# Nanobody substitutions against a DUF559 domain-containing protein from Rathayibacter

Target sequence: MRVALVLAGVSGIEANVEIFHAGAFLGRVDLCIPSVRVIVEYHGDYHRVERDRWRRDRARIGRLRAAGYVVIELTGDDLADLPSVVAQVHAAIRR

Starting nanobody (VHH), numbered sequentially rather than by an antibody scheme: QVQLVESGGGLVQAGGSLRLSCAASGYTSSIHAIGWFRQAPGKEREGVAAMRLSDGKELYADSVKGRFTISRDKGKNTVYLQMDSLKPEDTATYYCAAGLRATGDLIFSHWGQGTQVTVSS

This is the structural model for those sequences.
């Protein structure tokens, strides 16, 4: 996924980062483009996570969105269509 | 590039103290924030403390306020976490992290390998 974005001309991607916003730790994210406040999250085994983990993920993503990040959530089906993923990221950057 | 090495972990009784060190090397002039994170087995990694290096502002998670203190040395290459009044729930692997962005949110992208802290009851 990261490589496809780089090849499509997306710069400033940081991977496996923790974000601190307005006095609070927001959590770990898979990919972040800080300059345009875009996050890309991959949920490869989302349907197998326990209820508490699912709730924590929803809360974390909610905090990220409240902090002004656009969060693009992807699953395994989305990775089979990388051009669509690239288009989503470009649309988020241009917003 | 930036490399981070933690040290000072160990076994301590509840109520005791430890001091963790984070030694930074490489392109250290690019570091704009240093933070401490921890992860206990079966739990999510959580932020503990951070320092913005431009002004020395200290930031703490609510669970450690008043017990933990982040500080830095004169040379700006070592950051410390003084941990006082330790509790068994502080048991975790502690990670040092660096943020390389000068503006915006603190974004921690460079990580050490971690040091274990175990607090016995």
């Amino acid at each position: 996924m990261r490589v496809a974005l780089v090849l499509a001309g997306v710069s400033g991607i940081e991977a496996n980062v923790e974000i601190f916003h307005a006095g609070a730790f927001l959590g770990r994210v898979d990919l972040c483009i800080p300059s345009v406040r875009v996050i890309v999250e991959y949920h490869g085994d989302y349907h197998r996570v326990e209820r508490d983990r699912w709730r924590r993920d929803r809360a974390r993503i909610g905090r990220l969105r409240a902090a002004g990040y656009v969060v693009i959530e992807l699953t395994g089906d989305d990775l089979a269509d990388l051009p669509s993923v690239v288009a989503q990221v470009h649309a988020a950057i241009r917003r | 590039q930036v490399q981070l090495v933690e040290s000072g972990g160990g076994l301590v009784q509840a109520g005791g103290s430890l001091r963790l060190s984070c030694a930074a090397s490489g392109y250290t002039s690019s570091i704009h924030a240093i933070g401490w994170f921890r992860q206990a087995p079966g739990k999510e990694r959580e932020g503990v403390a951070a320092m913005r290096l431009s002004d020395g502002k200290e930031l703490y998670a609510d669970s450690v306020k008043g017990r933990f203190t982040i500080s830095r040395d004169k040379g700006k290459n070592t950051v410390y976490l003084q941990m006082d009044s330790l509790k068994p729930e502080d048991t975790a692997t502690y990670y040092c992290a660096a943020g390389l962005r000068a503006t915006g949110d603190l974004i921690f992208s460079h990580w050490g390998q971690g040091t274990q802290v175990t607090v016995s009851s």

All structures and binding outcomes described here came from computational prediction, not from measurement.

## L106M

The L106M substitution in CDR3 decreased predicted affinity. In the starting design, L106 lay against the target's F20 and shared a main-chain hydrogen bond with it. Methionine kept the bond but lost the side-chain packing, suggesting that branched leucine fitted the ring better than a flexible, unbranched chain. New contacts elsewhere, with the target's F20, G23 and E14, evidently did not compensate, and the starting sequence remained the working design.

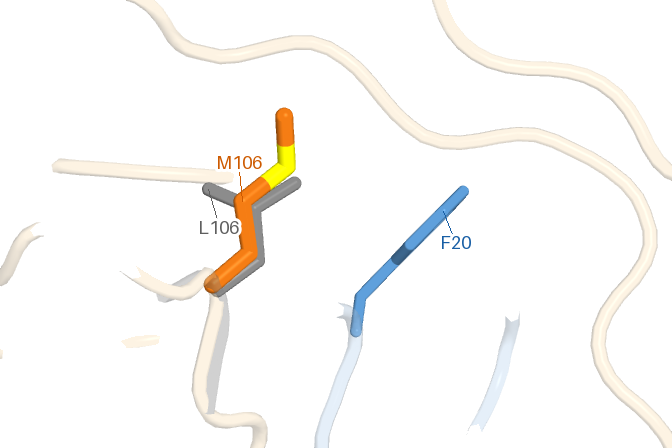
Close-up of L106M, with the old side chain in gray, the new one in orange and the target's F20 in blue. The close-ups each come from a single predicted structure, whose polar contacts are dashed; only those that persist from model to model count as bonds in the text.

## L106F

Phenylalanine at the same position was predicted to be severely damaging. The variant could not be placed reliably on the target, so there were no new contacts to compare with those of leucine. An aromatic ring might in principle stack on the target's F20, but the result suggested that this site depended on shape as well as hydrophobicity. L106 was kept.

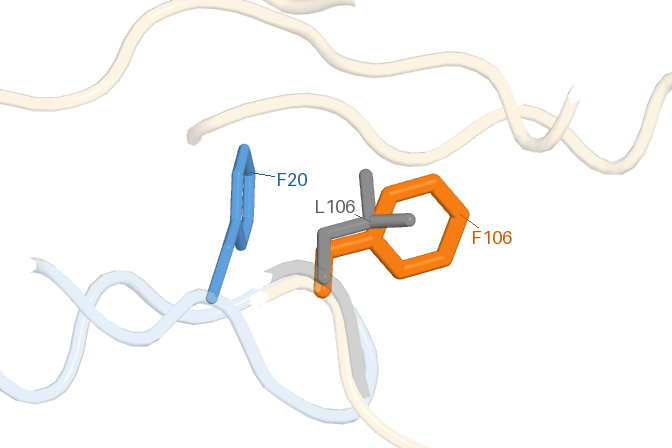
The L106F substitution beside the target's F20.

## S109H

S109H, further along CDR3, underperformed badly in silico and was dropped. The small serine had only grazed the target's E14 and V17, and with histidine no dependable binding pose emerged. Such marginal starting contacts did not explain so large a loss.

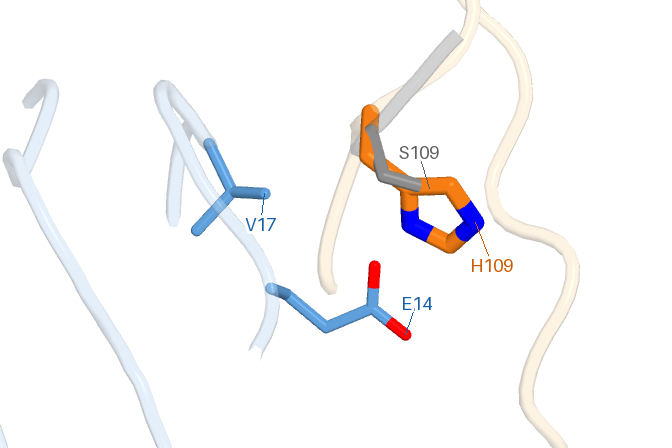
Close-up of S109H with the target's E14 and V17.

## D105M

The predicted effect of D105M in CDR3 was strongly negative. The aspartate had formed a salt bridge with the target's R37, hydrogen-bonded to its H21 and Y69, and rested against H21. Methionine has no charge and is a poor hydrogen-bond partner, which probably left this polar patch unsatisfied. The variant had no credible pose and was discarded.

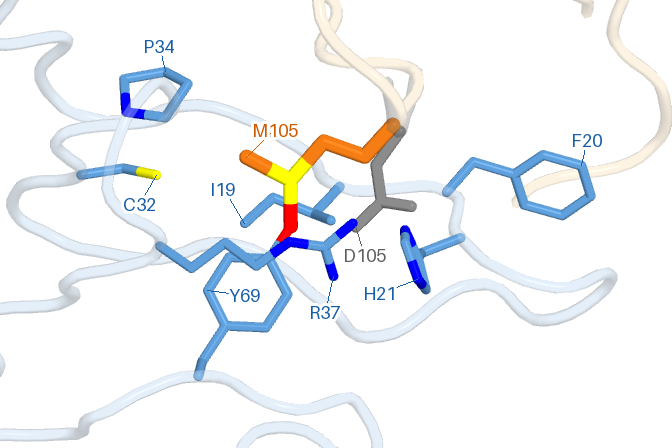
Position 105 in the D105M variant, with target residues including H21, R37 and Y69.

## D105G

Predicted affinity also fell sharply with D105G, and again the complex could not be modelled with confidence. Glycine adds no bulk, so crowding was an unlikely cause. More plausibly, the interface needed the carboxylate that linked the target's H21, R37 and Y69, and the extra flexibility of glycine may have loosened the loop as well. The working design was unchanged.

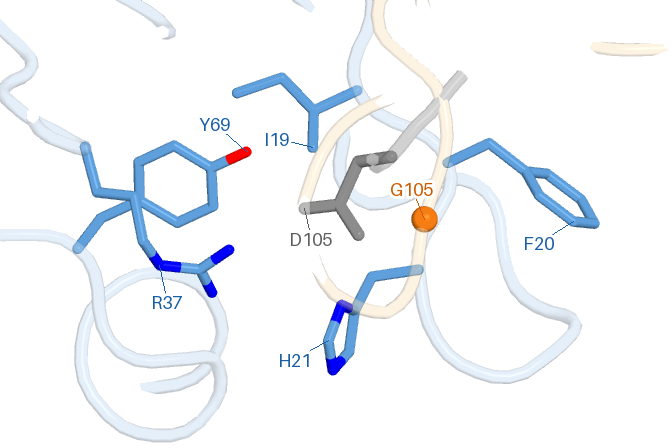
The D105G substitution near the target's H21, R37 and Y69.

## L59P

L59P, in CDR2, was predicted to be advantageous and became the working design. Proline packed against the target's F20, as leucine had. Elsewhere, the binder's framework residue R45 stopped packing on the target's E18, and its W111 lost a hydrogen bond to the backbone of the target's N16. With no contact gained, the interface offered no clear reason for the improvement.

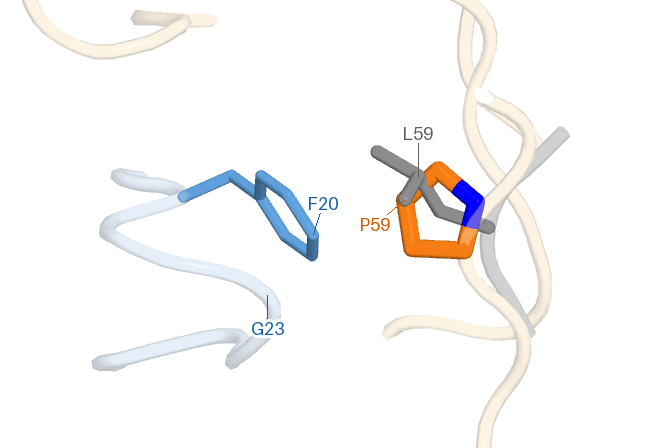
Close-up of L59P with the target's F20 and G23.

## R101V

Adding R101V in CDR3 increased predicted affinity, and the substitution was carried forward with L59P. Arginine had leaned on the target's P34, whereas valine made no consistent contact with the target. Its neighbours took over: the binder's L100 and A102 packed on P34, and the backbone of T103 hydrogen-bonded to the target's R37. The benefit therefore seemed indirect, with the shorter, uncharged side chain perhaps letting this part of the loop settle closer.

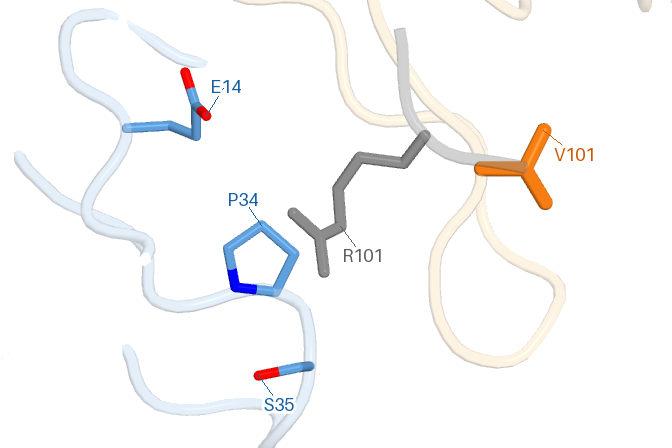
The R101V substitution, shown with the target's E14, P34 and S35.

## L100I

The CDR3 substitution L100I was predicted to be tolerated, with no real gain or loss. Isoleucine met the target's P34 just as leucine had. The two side chains have the same volume and differ in where they branch, a distinction to which this nonpolar contact appeared insensitive. The working design kept L100.

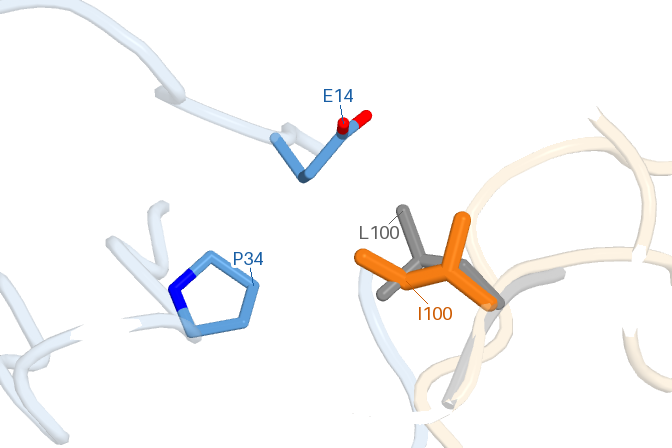
Close-up of L100I with the target's E14 and P34.

## D105G with L59P and R101V

On the updated working design, D105G underperformed by a wide margin in silico. This time a pose was obtained, in which glycine merely brushed the target's F20, H21 and Y69, without aspartate's salt bridge or hydrogen bonds. The binder's T103 also lost a hydrogen bond to the target's R37, and its S109 lost hold of the target's E14. A new bond from the binder's G104 backbone to H21 was apparently no replacement for the carboxylate, and D105 stayed.

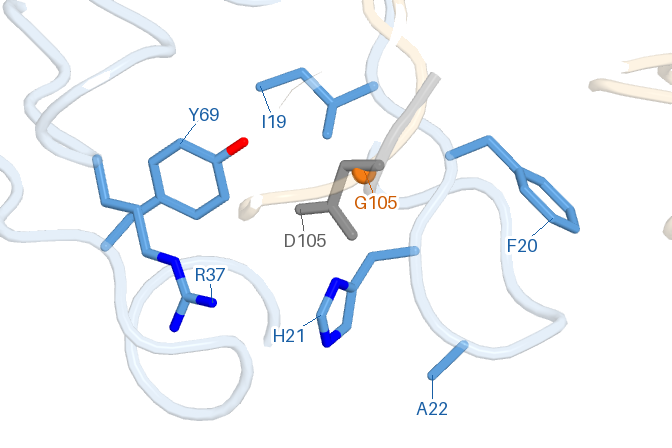
D105G on the updated design, with target residues including F20, H21, R37 and Y69.

## P59T

Predicted affinity was essentially unchanged by P59T, so proline was retained. Threonine preserved the packing on the target's F20 and also reached G23. The binder's A50 gained contact with the target's F25, while D105 stopped packing on the target's I19. Since threonine did about as well, proline's rigid ring was probably not essential in this part of CDR2.

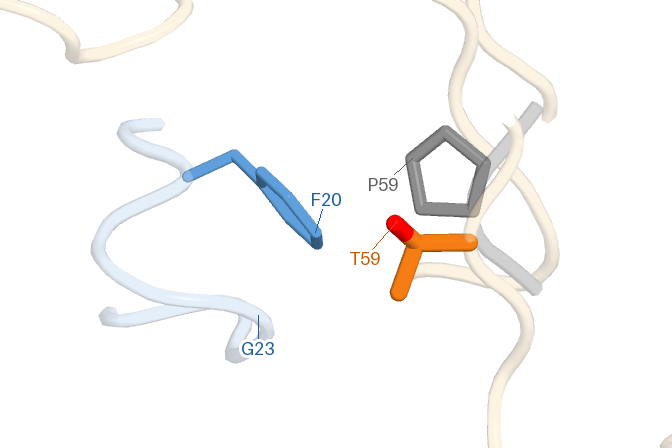
The P59T substitution next to the target's F20 and G23.

## P59M

The predicted effect of P59M was likewise neutral, and it was not adopted. Methionine lay against the target's F20 in place of proline, and the binder's A50 again met the target's F25. Side chains of quite different length and polarity thus served at position 59. Why leucine had fared worse than proline remained unclear, as every residue tried there touched the same ring.

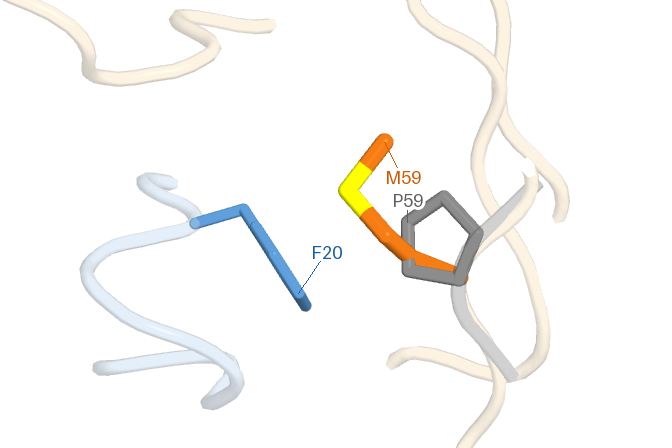
Close-up of P59M with the target's F20.

## T103D

T103D in CDR3 performed on a par with the working design in silico. Threonine had hydrogen-bonded to the target's R37 through both its backbone and its side chain. Aspartate traded those bonds for a salt bridge, and the binder's D105 lost its packing on the target's I19. The exchange looked roughly even, perhaps because D105 already supplied a counter-charge for R37. T103 was left in place.

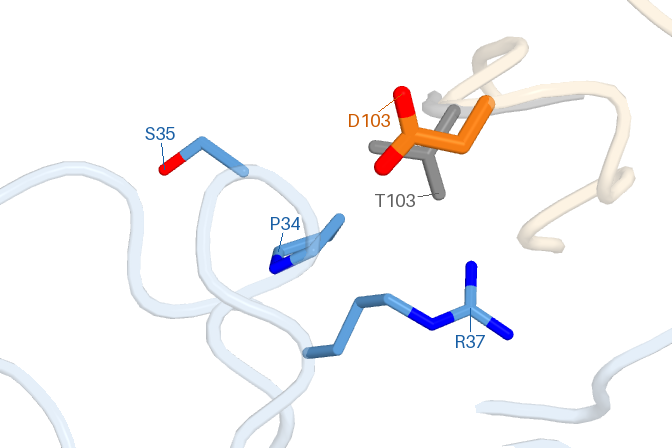
The T103D substitution with the target's P34, S35 and R37.

## S109F

S109F outperformed the working design in silico and joined L59P and R101V. In this background, serine had both touched and hydrogen-bonded to the target's E14, a loop residue. Phenylalanine gave up the bond but packed against E14, while the binder's I107 lost contact with the target's V17.

A broad nonpolar ring may have covered the aliphatic part of the glutamate better than serine could. Histidine, also a ring, had fared very differently, but it is more polar and was tested on the starting design, so the cause of the contrast was uncertain.

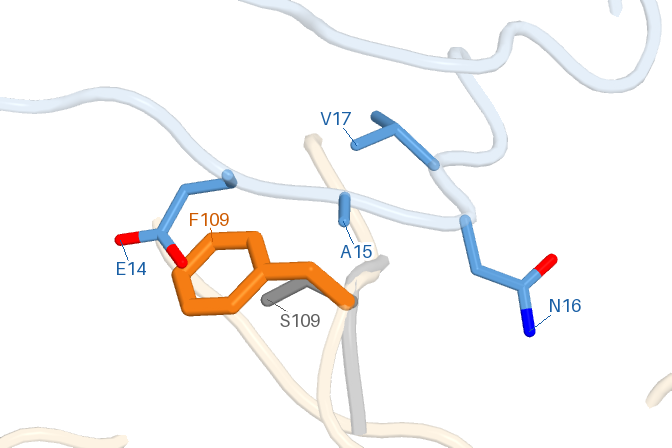
Close-up of S109F with the target's E14, A15, N16 and V17.

## D105R

Reversing the charge with D105R was predicted to be highly damaging, and the variant was rejected. No trustworthy pose was found. Where aspartate had paired with the target's R37 and bonded to H21 and Y69, arginine would bring a long, positive side chain toward another arginine. Repulsion and poor fit probably added to the loss of the original interactions.

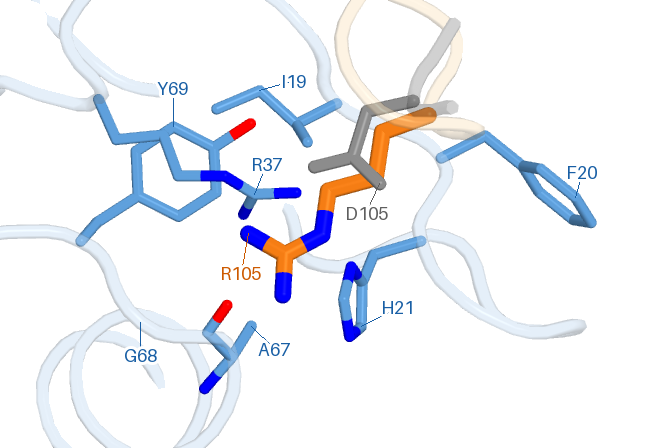
The D105R variant laid onto the earlier design's pose, with target residues including H21, R37 and Y69.

## L100M

L100M made little difference to predicted affinity and was not carried forward. Methionine took over leucine's packing on the target's P34, and the binder's A50 picked up a contact with the target's F25. Together with the isoleucine variant, this suggested that a medium-sized hydrophobic side chain was sufficient here, whatever its exact shape.

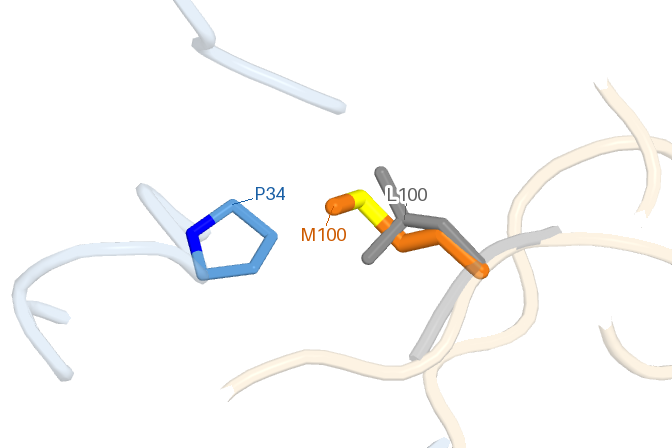
The L100M substitution beside the target's P34.

## D105E

Predicted affinity decreased steeply with D105E, conservative though the substitution was. Glutamate reproduced the salt bridge to the target's R37 and the hydrogen bonds to H21 and Y69, and packed on both rings. The losses lay nearby: the binder's A102 left the target's P34, its T103 backbone no longer bonded to R37, and its I107 came off the target's I19.

The extra methylene may have forced the surrounding loop out of position to accommodate the carboxylate. Length thus seemed to matter as well as charge, and aspartate was kept.

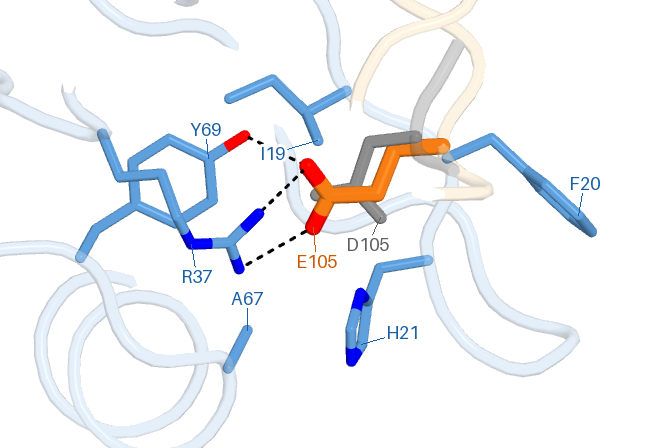
Close-up of D105E, with target residues including I19, H21, R37 and Y69.

## F108I

The CDR3 substitution F108I had a large negative predicted effect and was set aside. Phenylalanine had packed on E18, in a strand of the target, while forming a main-chain hydrogen bond with it. Isoleucine retained only the main-chain bond, and the binder's R45 lost a hydrogen bond to the target's N16. The smaller, β-branched side chain presumably could not cover E18 as the flat ring had.

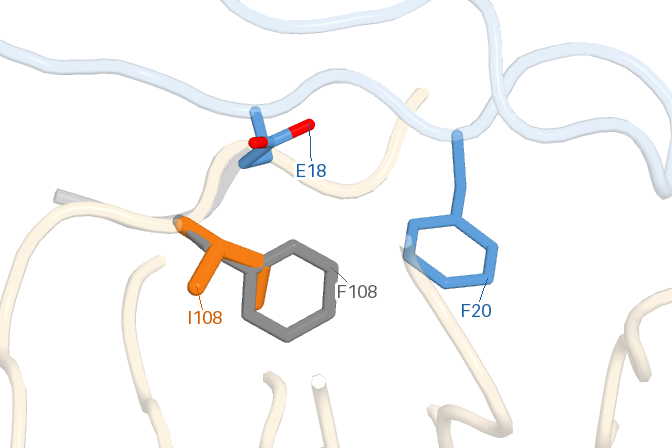
The F108I substitution with the target's E18 and F20.

## L106P

L106P underperformed the working design in silico, so leucine stayed. Proline still packed on the target's F20 and kept a main-chain hydrogen bond to it. However, the binder's D105 lost its salt bridge to the target's R37 while gaining contact with F20, the T103 backbone bond to R37 disappeared, and A102 separated from the target's P34. Proline's constrained backbone may have distorted the preceding stretch of CDR3.

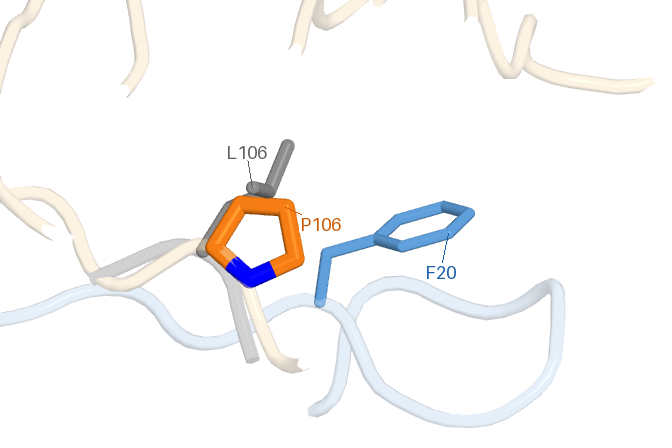
Close-up of L106P with the target's F20.

## D105Y

D105Y was predicted to be very damaging and was not kept. Tyrosine packed against the target's H21, A67 and Y69 and hydrogen-bonded to the A67 backbone, but it lacked aspartate's salt bridge to R37 and its bonds to H21 and Y69. The binder's A102 packing and T103 backbone bond were also lost, as was the salt bridge from its framework E44 to the target's R56. Added aromatic surface apparently could not stand in for a short, well-placed acid.

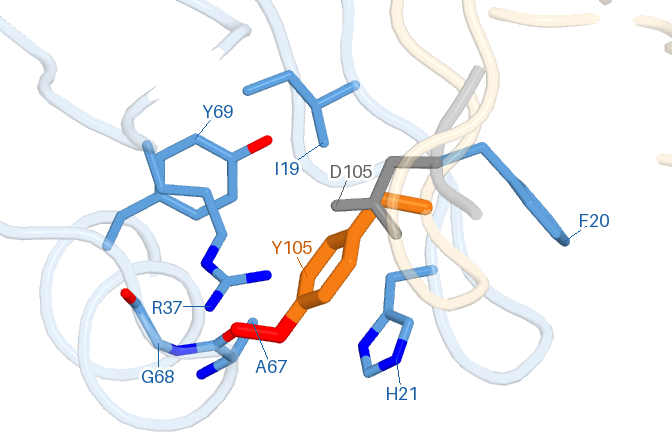
The D105Y substitution, with target residues including H21, R37, A67 and Y69.

## The final design

The best design combined L59P, R101V and S109F. It far outperformed the starting nanobody in silico, and its interface was predicted with confidence.

Final sequence: QVQLVESGGGLVQAGGSLRLSCAASGYTSSIHAIGWFRQAPGKEREGVAAMRLSDGKEPYADSVKGRFTISRDKGKNTVYLQMDSLKPEDTATYYCAAGLVATGDLIFFHWGQGTQVTVSS

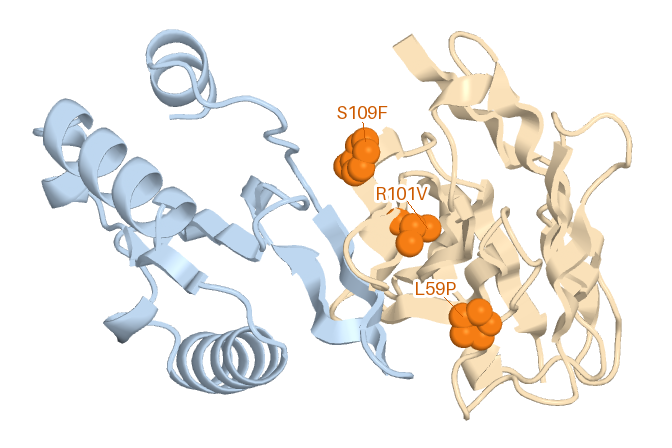
The whole final complex, with the target in pale blue, the binder in pale orange and the side chains that differ from the start as orange spheres.

## What the predictions favored against this target

The modelled interface centred on CDR3, where L106 and F108 formed main-chain hydrogen bonds with the target's strand residues F20 and E18, and I107 packed on the target's I19 and P34. The predictions favored leucine at 106 over methionine, phenylalanine or proline, and the aromatic ring at 108 over isoleucine. Most consistently, they favored aspartate at 105, facing the target's H21, R37 and Y69. Every replacement tried there, even glutamate, greatly decreased predicted affinity.

Around this core, the predictions preferred valine to arginine at 101 and phenylalanine to serine at 109, beside the target's E14. They allowed leucine, isoleucine or methionine at 100 against the target's P34, threonine or aspartate at 103 against R37, and proline, threonine or methionine at 59 against F20.

The binder's framework also took part, although it was never varied. F37, R45 and W111 gathered around the target's E18, with R45 supplying a salt bridge, and E44 paired with the target's R56.

The changes to avoid, by these predictions, were altering the length or charge of residue 105, replacing L106, removing the ring at 108 and, at least in the starting design, placing histidine at 109. Preserving a residue's own contacts was not enough when neighbouring CDR3 residues lost theirs.